# Side-chain swaps in a minibinder against a YhaV family toxin

A surface that mixes lysine-rich stretches with exposed hydrocarbon and aromatic side chains poses a chemical problem: a binder must cover the nonpolar parts without stranding charged groups away from water. The site examined here belongs to a YhaV family toxin from a type II toxin-antitoxin system of Parasutterella, and the binder is a 92-residue miniprotein. All structures and binding effects described below are computed, and none is measured.

Target sequence: MKSLLGGYFFQPASEKQFSSLTAKVELLKNKYPDSYQKKKSTKILAAIRQIIITLSIDPTQPIFRQGKTLGDQYLNWHRLKFFQQYRLFFRYQTSAKIVVIGWVNGDSTLRAYESKNDAYRVFARMLDNGNPPSNWDELLSASHECDFEL

Starting binder sequence: DDDEADASGPGSPFSTFTLPDSVDQYREFVRSSLEALLRDAERAAAIASGLREVRRNYLRYLRSLGLDTSEAREIYRDQERQIAEYARELAQ

Every swap is made in the binder. Each variant is built on and compared with the incumbent, the best design so far, and replaces it only if predicted to bind better.

## 1. Glu4Asp

Glu4Asp is predicted to be neutral for binding. In the binder's N-terminal loop, Glu4 hydrogen-bonds to target Lys39, Lys40 and Ser41. The shorter Asp keeps the backbone bond to Lys39 and gives up the rest, instead forming salt bridges with target Lys24 and Lys31 and resting against target Tyr32. Nearby, binder Ala7 gains contact with target Lys43 as binder Ser8 loses its hydrogen bond to that lysine. The changes appear to cancel, and the starting design remains the incumbent.

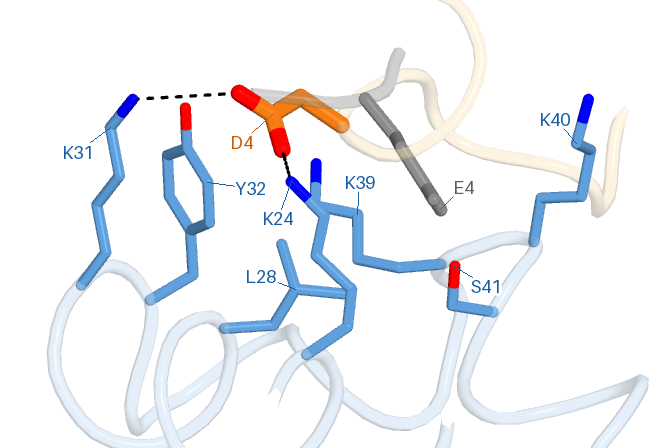
Glu4Asp near target Lys24, Lys31, Lys39 and Ser41, with the old side chain gray, the new one orange and target residues blue. Each close-up shows one of several predicted models, with close polar atoms joined by dashes; a bond that most other predictions lack is treated as absent in the text.

## 2. Pro13Val/Asp40Gly/Ala46Asp

Predicted binding by the Pro13Val/Asp40Gly/Ala46Asp variant trails far behind that of the incumbent. Loop residues Pro13 and Asp40 originally touch target Gln84 and form a salt bridge with target Lys97, respectively, while Ala46 in helix 2 lies against target Leu4 and Leu5. The variant has no reliable docked structure. Looser loops, the missing salt bridge and a charge beside leucines could each contribute.

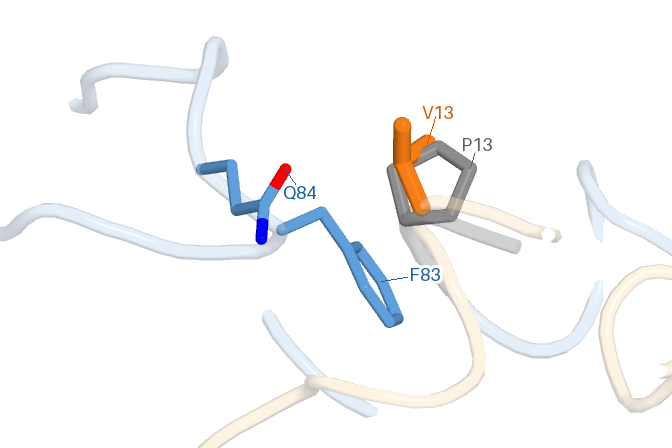
Pro13Val with target Phe83 and Gln84.

## 3. Arg43Ser/Ala46Pro/Leu51Phe

Against the target, the Arg43Ser/Ala46Pro/Leu51Phe form is expected to perform much worse than the incumbent. All three positions lie in helix 2, where Arg43 hydrogen-bonds to the backbone of target Ser56, Ala46 meets the target's leucine pair and Leu51 grazes target Ile57. The variant's placement is uncertain. Serine lacks arginine's reach and proline tends to break helices, but the effects cannot be separated.

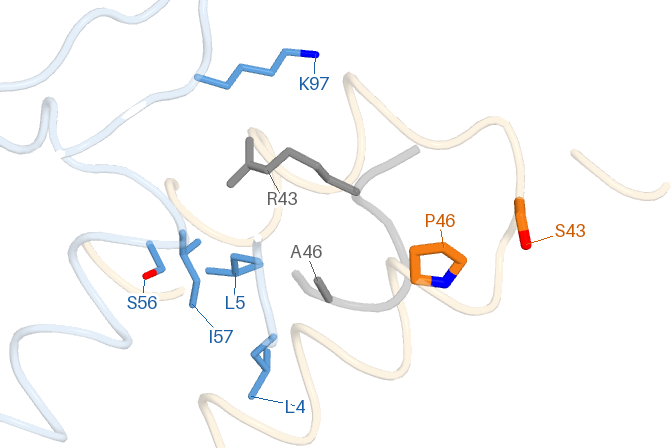
Arg43Ser and Ala46Pro, superposed on the incumbent's pose, with target Leu4, Leu5, Ser56 and Ile57.

## 4. Phe17Pro

Phe17Pro greatly destabilizes the modelled complex. Phe17 projects from the binder's long N-terminal loop into a pocket formed by target Ala47, Gln50, Ile51, Phe82 and Phe83, and its backbone hydrogen-bonds to Gln50. No dependable binding geometry emerges with proline, which probably leaves the pocket underfilled while also constraining the loop.

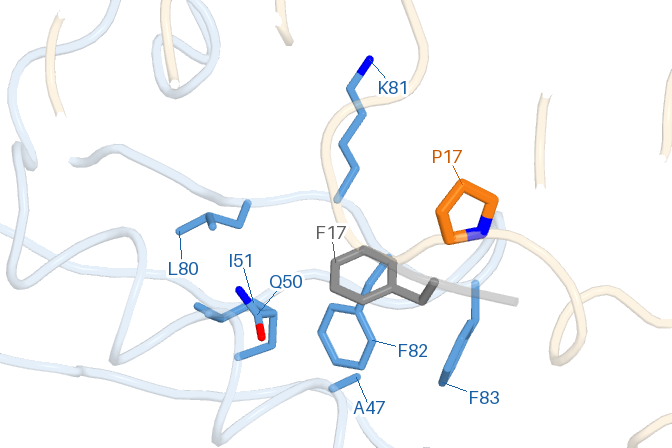
Phe17Pro among target Ala47, Gln50, Ile51, Phe82 and Phe83.

## 5. Glu4Lys/Ala46Lys/Leu51Ile

Compared with the incumbent, the binder carrying Glu4Lys/Ala46Lys/Leu51Ile shows a large loss of predicted affinity. The swaps replace the acid that bonds to target Lys39 through Ser41, put a long charged chain beside target Leu4 and Leu5, and alter a marginal contact with target Ile57. The new contacts are unresolved. Repulsion between binder Lys4 and the target's lysines is plausible, although the helix 2 swaps may matter as much.

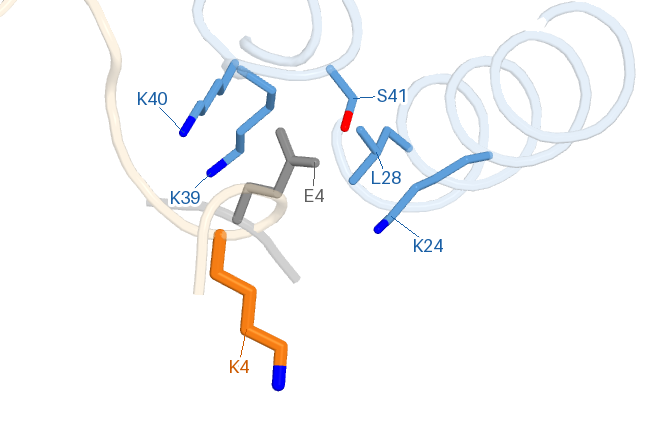
Glu4Lys with target Lys24, Lys39, Lys40 and Ser41.

## 6. Asp6Glu

Asp6Glu amounts to a major loss for computed binding. In the N-terminal loop, Asp6 lies against target Lys38 and forms a salt bridge with target Lys39. Glutamate preserves the charge, yet the variant cannot be placed with confidence. The extra methylene may misalign the carboxylate, but the known contacts do not explain so large an effect.

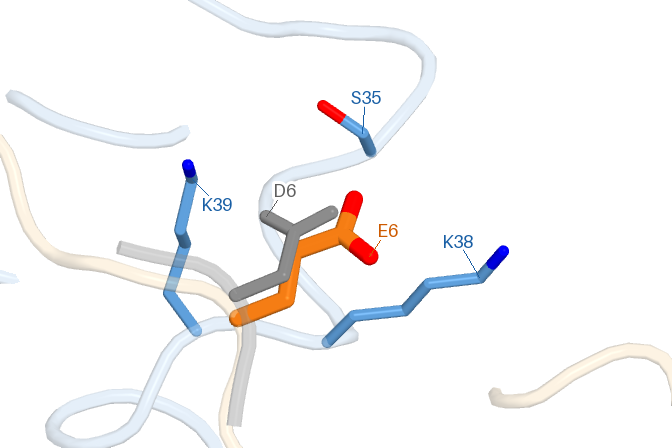
Asp6Glu with target Ser35, Lys38 and Lys39.

## 7. Ala7Trp/Phe14Ser/Phe17Val

Binding by the Ala7Trp/Phe14Ser/Phe17Val variant is predicted to fall well short of the incumbent's. Ala7 makes a backbone hydrogen bond with target Lys38 and touches Lys40. Phe14 nestles among target Lys40, Ile44, Phe83 and Tyr86, next to the pocket holding binder Phe17. The altered loop finds no settled position. Removing both rings likely forfeits much nonpolar burial, and tryptophan may add crowding.

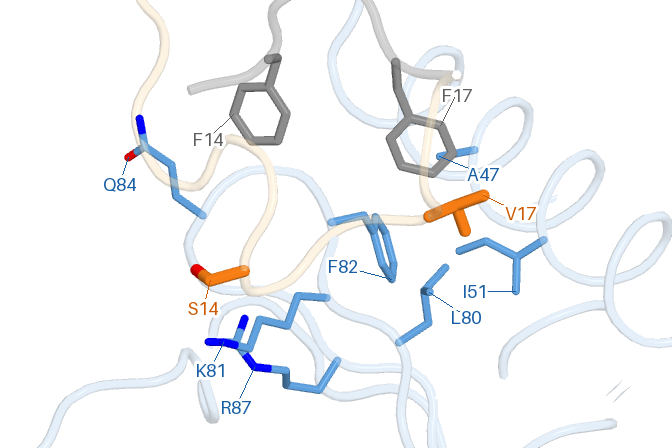
Phe17Val and Phe14Ser, overlaid on the incumbent's pose, with target Ala47, Ile51, Phe82 and Gln84.

## 8. Phe29Gln

The Phe29Gln form performs far worse than the incumbent in the prediction. From helix 1, Phe29 covers target Thr54, Ile57 and Gln61. With glutamine, the complex is poorly defined. A flexible polar amide is presumably a weak substitute for a flat hydrophobic ring over the isoleucine and the threonine methyl group.

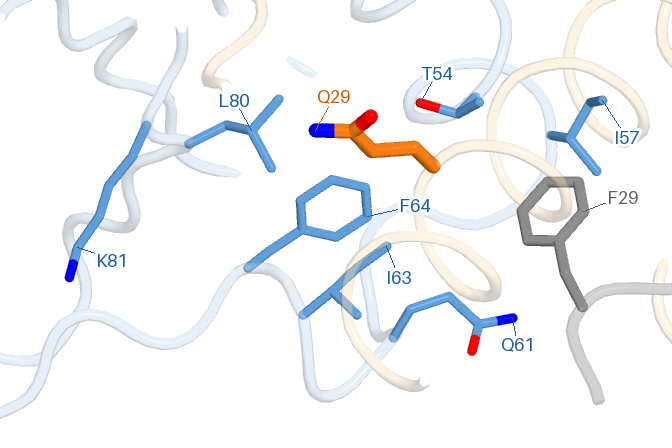
Phe29Gln, superposed on the incumbent's pose, with target Thr54, Ile57, Gln61 and Phe64.

## 9. Asp3Thr

Asp3Thr is computed to destabilize the complex severely. Near the binder's N-terminus, Asp3 forms a salt bridge with target Lys31 and a hydrogen bond with target Tyr32. The threonine variant yields no trustworthy arrangement. Its hydroxyl can hydrogen-bond but cannot form an ion pair, which suggests that the negative charge helps secure this end of the loop.

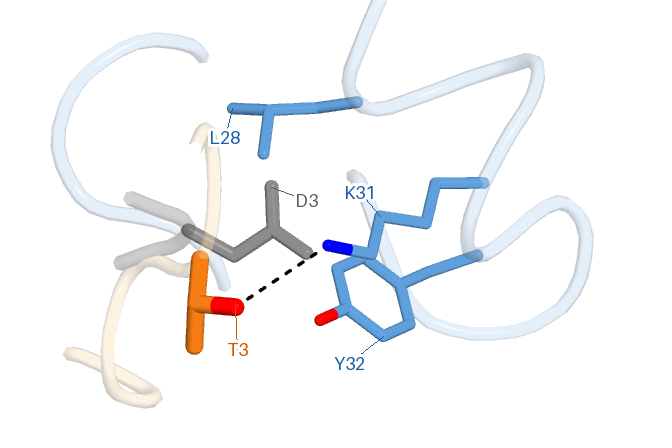
Asp3Thr with target Leu28, Lys31 and Tyr32.

## 10. Glu4Asn/Phe14Leu/Ser15His

Relative to the incumbent, the binder carrying Glu4Asn/Phe14Leu/Ser15His shows a steep drop in expected affinity. These loop swaps remove a charge near target Lys39 and Lys40, take away the ring adjoining target Phe83 and Tyr86, and enlarge a residue that only brushes Phe83. Where the variant would sit is unclear. Leucine may fit the aromatic patch less well, but no swap is tested alone.

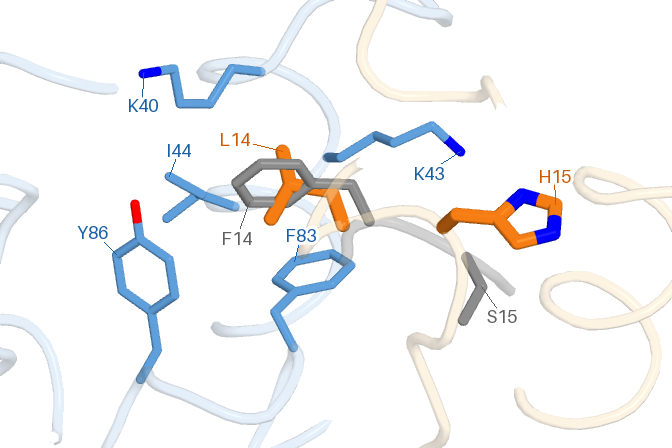
Phe14Leu and Ser15His with target Lys40, Ile44, Phe83 and Tyr86.

## 11. Phe17Tyr

Phe17Tyr is a large loss for predicted binding. Tyrosine retains the ring that lies against target Ile51, Phe82 and Phe83 and adds only a hydroxyl, yet no credible docking results. The pocket may lack room or a hydrogen-bonding partner for that group. Together with the proline result, this points to a close match between the pocket and phenylalanine.

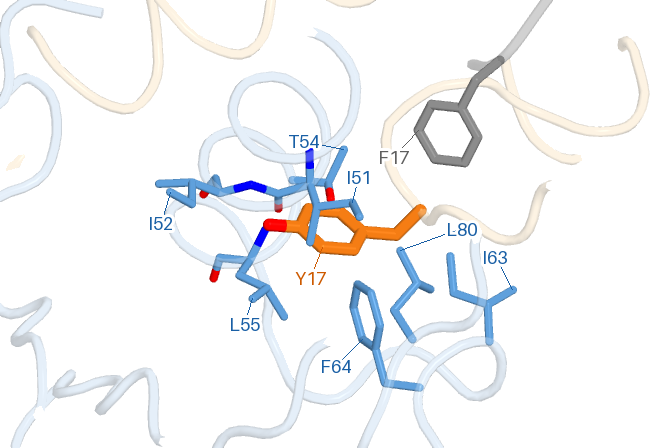
Phe17Tyr, laid over the incumbent's pose, with target Ile51, Thr54, Phe64 and Leu80.

## 12. Asn57His

Modelled binding by the Asn57His variant lags far behind that of the incumbent. Asn57 in helix 2 rests against target Gln50, which also contacts binder Phe17 and Thr18. The histidine variant has no well-supported orientation. An imidazole might crowd this junction of helix and loop, although the modest original contact does not account for the size of the loss.

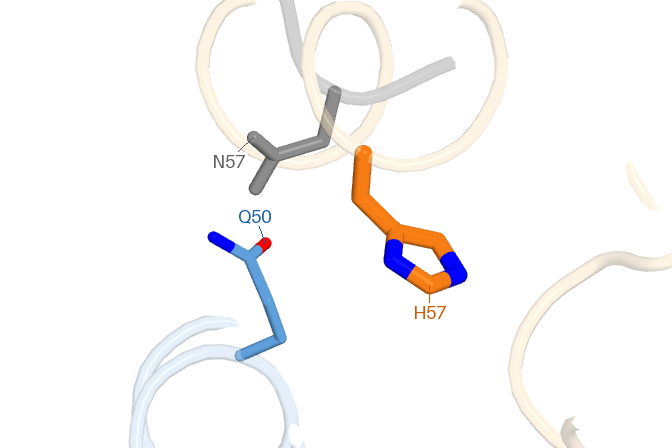
Asn57His beside target Gln50.

## 13. Ala46Glu

Against the target, the Ala46Glu form is predicted to fare much worse than the incumbent. The methyl group of Ala46 faces target Leu4 and Leu5, whereas glutamate brings bulk and charge to that nonpolar contact and leaves the binding mode undetermined. This isolated swap suggests a preference for a small, uncharged helical residue, consistent with the earlier combinations containing Asp, Pro or Lys here.

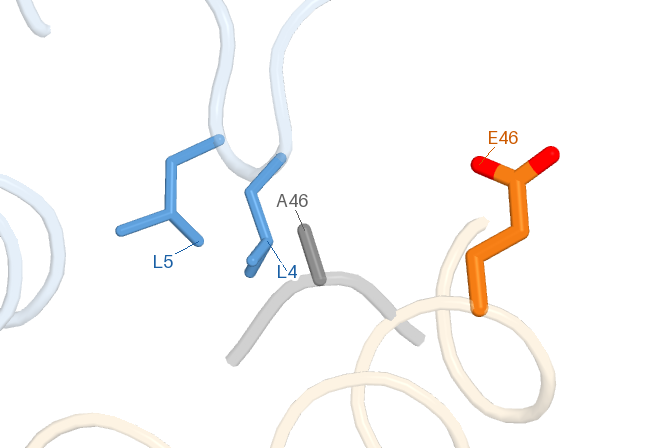
Ala46Glu, overlaid on the incumbent's pose, with target Leu4 and Leu5.

## 14. Ser32Tyr

Ser32Tyr stabilizes the predicted complex. In helix 1, Ser32 hydrogen-bonds to target Asp58 and Gln61. Tyrosine gives up those bonds and lays its ring against target Gln61 and Pro62. Binder Glu28 also comes to touch Pro62 and binder Ser33 gains a hydrogen bond to Gln61, while binder Ser8 loses its bond to target Lys43. Aromatic rings pair well with proline, and the added packing probably outweighs the lost polar contacts. This variant becomes the incumbent.

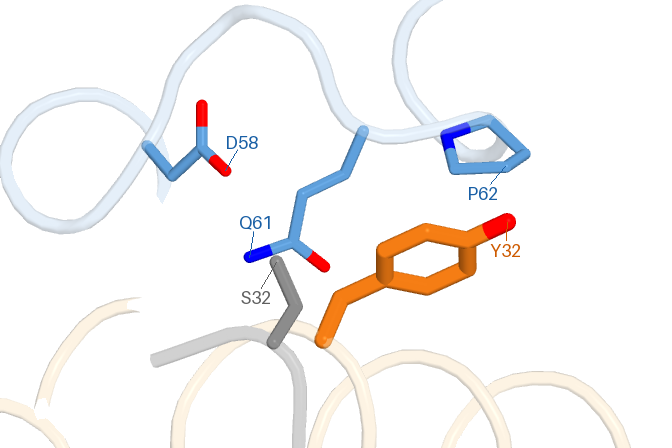
Ser32Tyr with target Asp58, Gln61 and Pro62.

## 15. Glu4Lys/Glu28Lys/Ile47Trp

Compared with the Ser32Tyr incumbent, the binder carrying Glu4Lys/Glu28Lys/Ile47Trp shows a large loss of computed affinity. In the incumbent, Glu4 adds a salt bridge with target Lys24 to its hydrogen bonds, Glu28 in helix 1 touches target Pro62, and Ile47 in helix 2 skims target Ile57. The variant's interface cannot be modelled reliably. Charge reversal against a basic surface and the bulk of tryptophan are both possible causes. The incumbent stands.

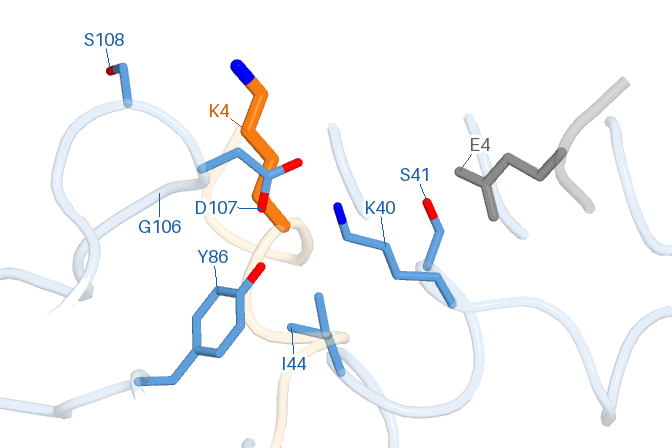
Glu4Lys, superposed on the incumbent's pose, with target Lys40, Ser41, Ile44 and Tyr86.

## 16. Ala5Glu/Thr16Glu/Thr18Ser

Ala5Glu/Thr16Glu/Thr18Ser is a gain for predicted binding. All three positions lie in the long loop. Glu5, like the alanine before it, only grazes target Lys39 and Lys40. Glu16 lightly touches target Lys43 and Phe83, where threonine has no persistent contact, and Ser18 loses threonine's hydrogen bond to target Gln50. Elsewhere, binder Ser8 recovers its bond to Lys43, and binder Leu19 packs against target Phe64 and forms a backbone hydrogen bond with target Thr54.

The swapped residues' own contacts do little to explain the gain. Extra negative charge near the lysines or a better-seated loop may be responsible, and no single swap can be credited. All three are carried forward.

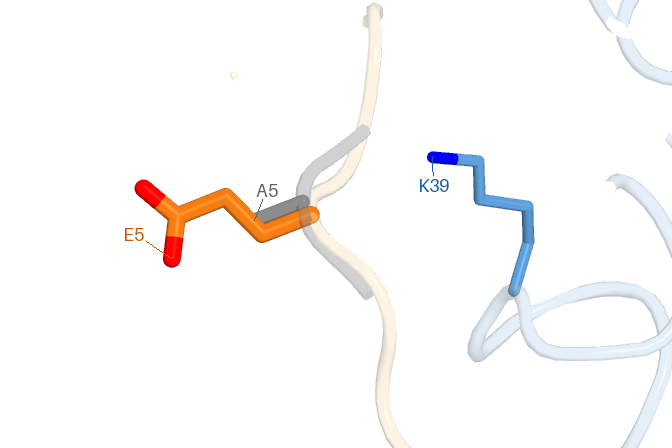
Ala5Glu beside target Lys39.

## Final design and requirements of the site

The best design carries Ala5Glu/Thr16Glu/Thr18Ser/Ser32Tyr. It is predicted to bind far better than the starting design, with a confidently modelled interface.

Final binder sequence: DDDEEDASGPGSPFSEFSLPDSVDQYREFVRYSLEALLRDAERAAAIASGLREVRRNYLRYLRSLGLDTSEAREIYRDQERQIAEYARELAQ

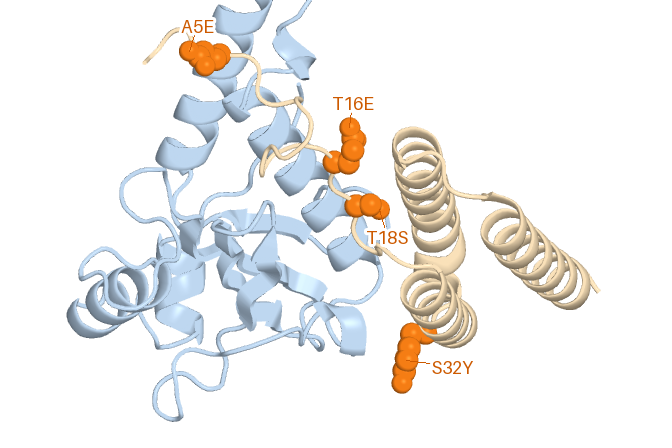
The whole final complex, with the target pale blue, the binder pale orange and side chains that differ from the start as orange spheres.

The predictions favor an acidic N-terminal loop along the target's lysines. Binder Asp3 pairs with target Lys31 and binder Asp6 with target Lys39, and even Glu is disfavored at position 6. Position 4 accepts Glu or Asp.

They also favor a hydrophobic center: binder Phe14 against target Ile44, Phe83 and Tyr86, Phe17 in the pocket by target Ile51 and Phe82, Leu19 against target Ile63, Phe64 and Leu80, and Phe29 over target Thr54 and Ile57. Binder Tyr32 extends this packing to target Pro62. At the margins, the final model has salt bridges from binder Arg39 to target Asp58 and from binder Asp40 to target Lys97, with small Ala46 near the target's N-terminus and Asn57 beside target Gln50.

The clearest changes to avoid, each predicted to be costly alone, are Thr at binder position 3, Glu at 6 or 46, Pro or Tyr at 17, Gln at 29 and His at 57. Lysine at position 4 and replacement of Phe14 also appear unfavorable, although that evidence comes only from combined swaps.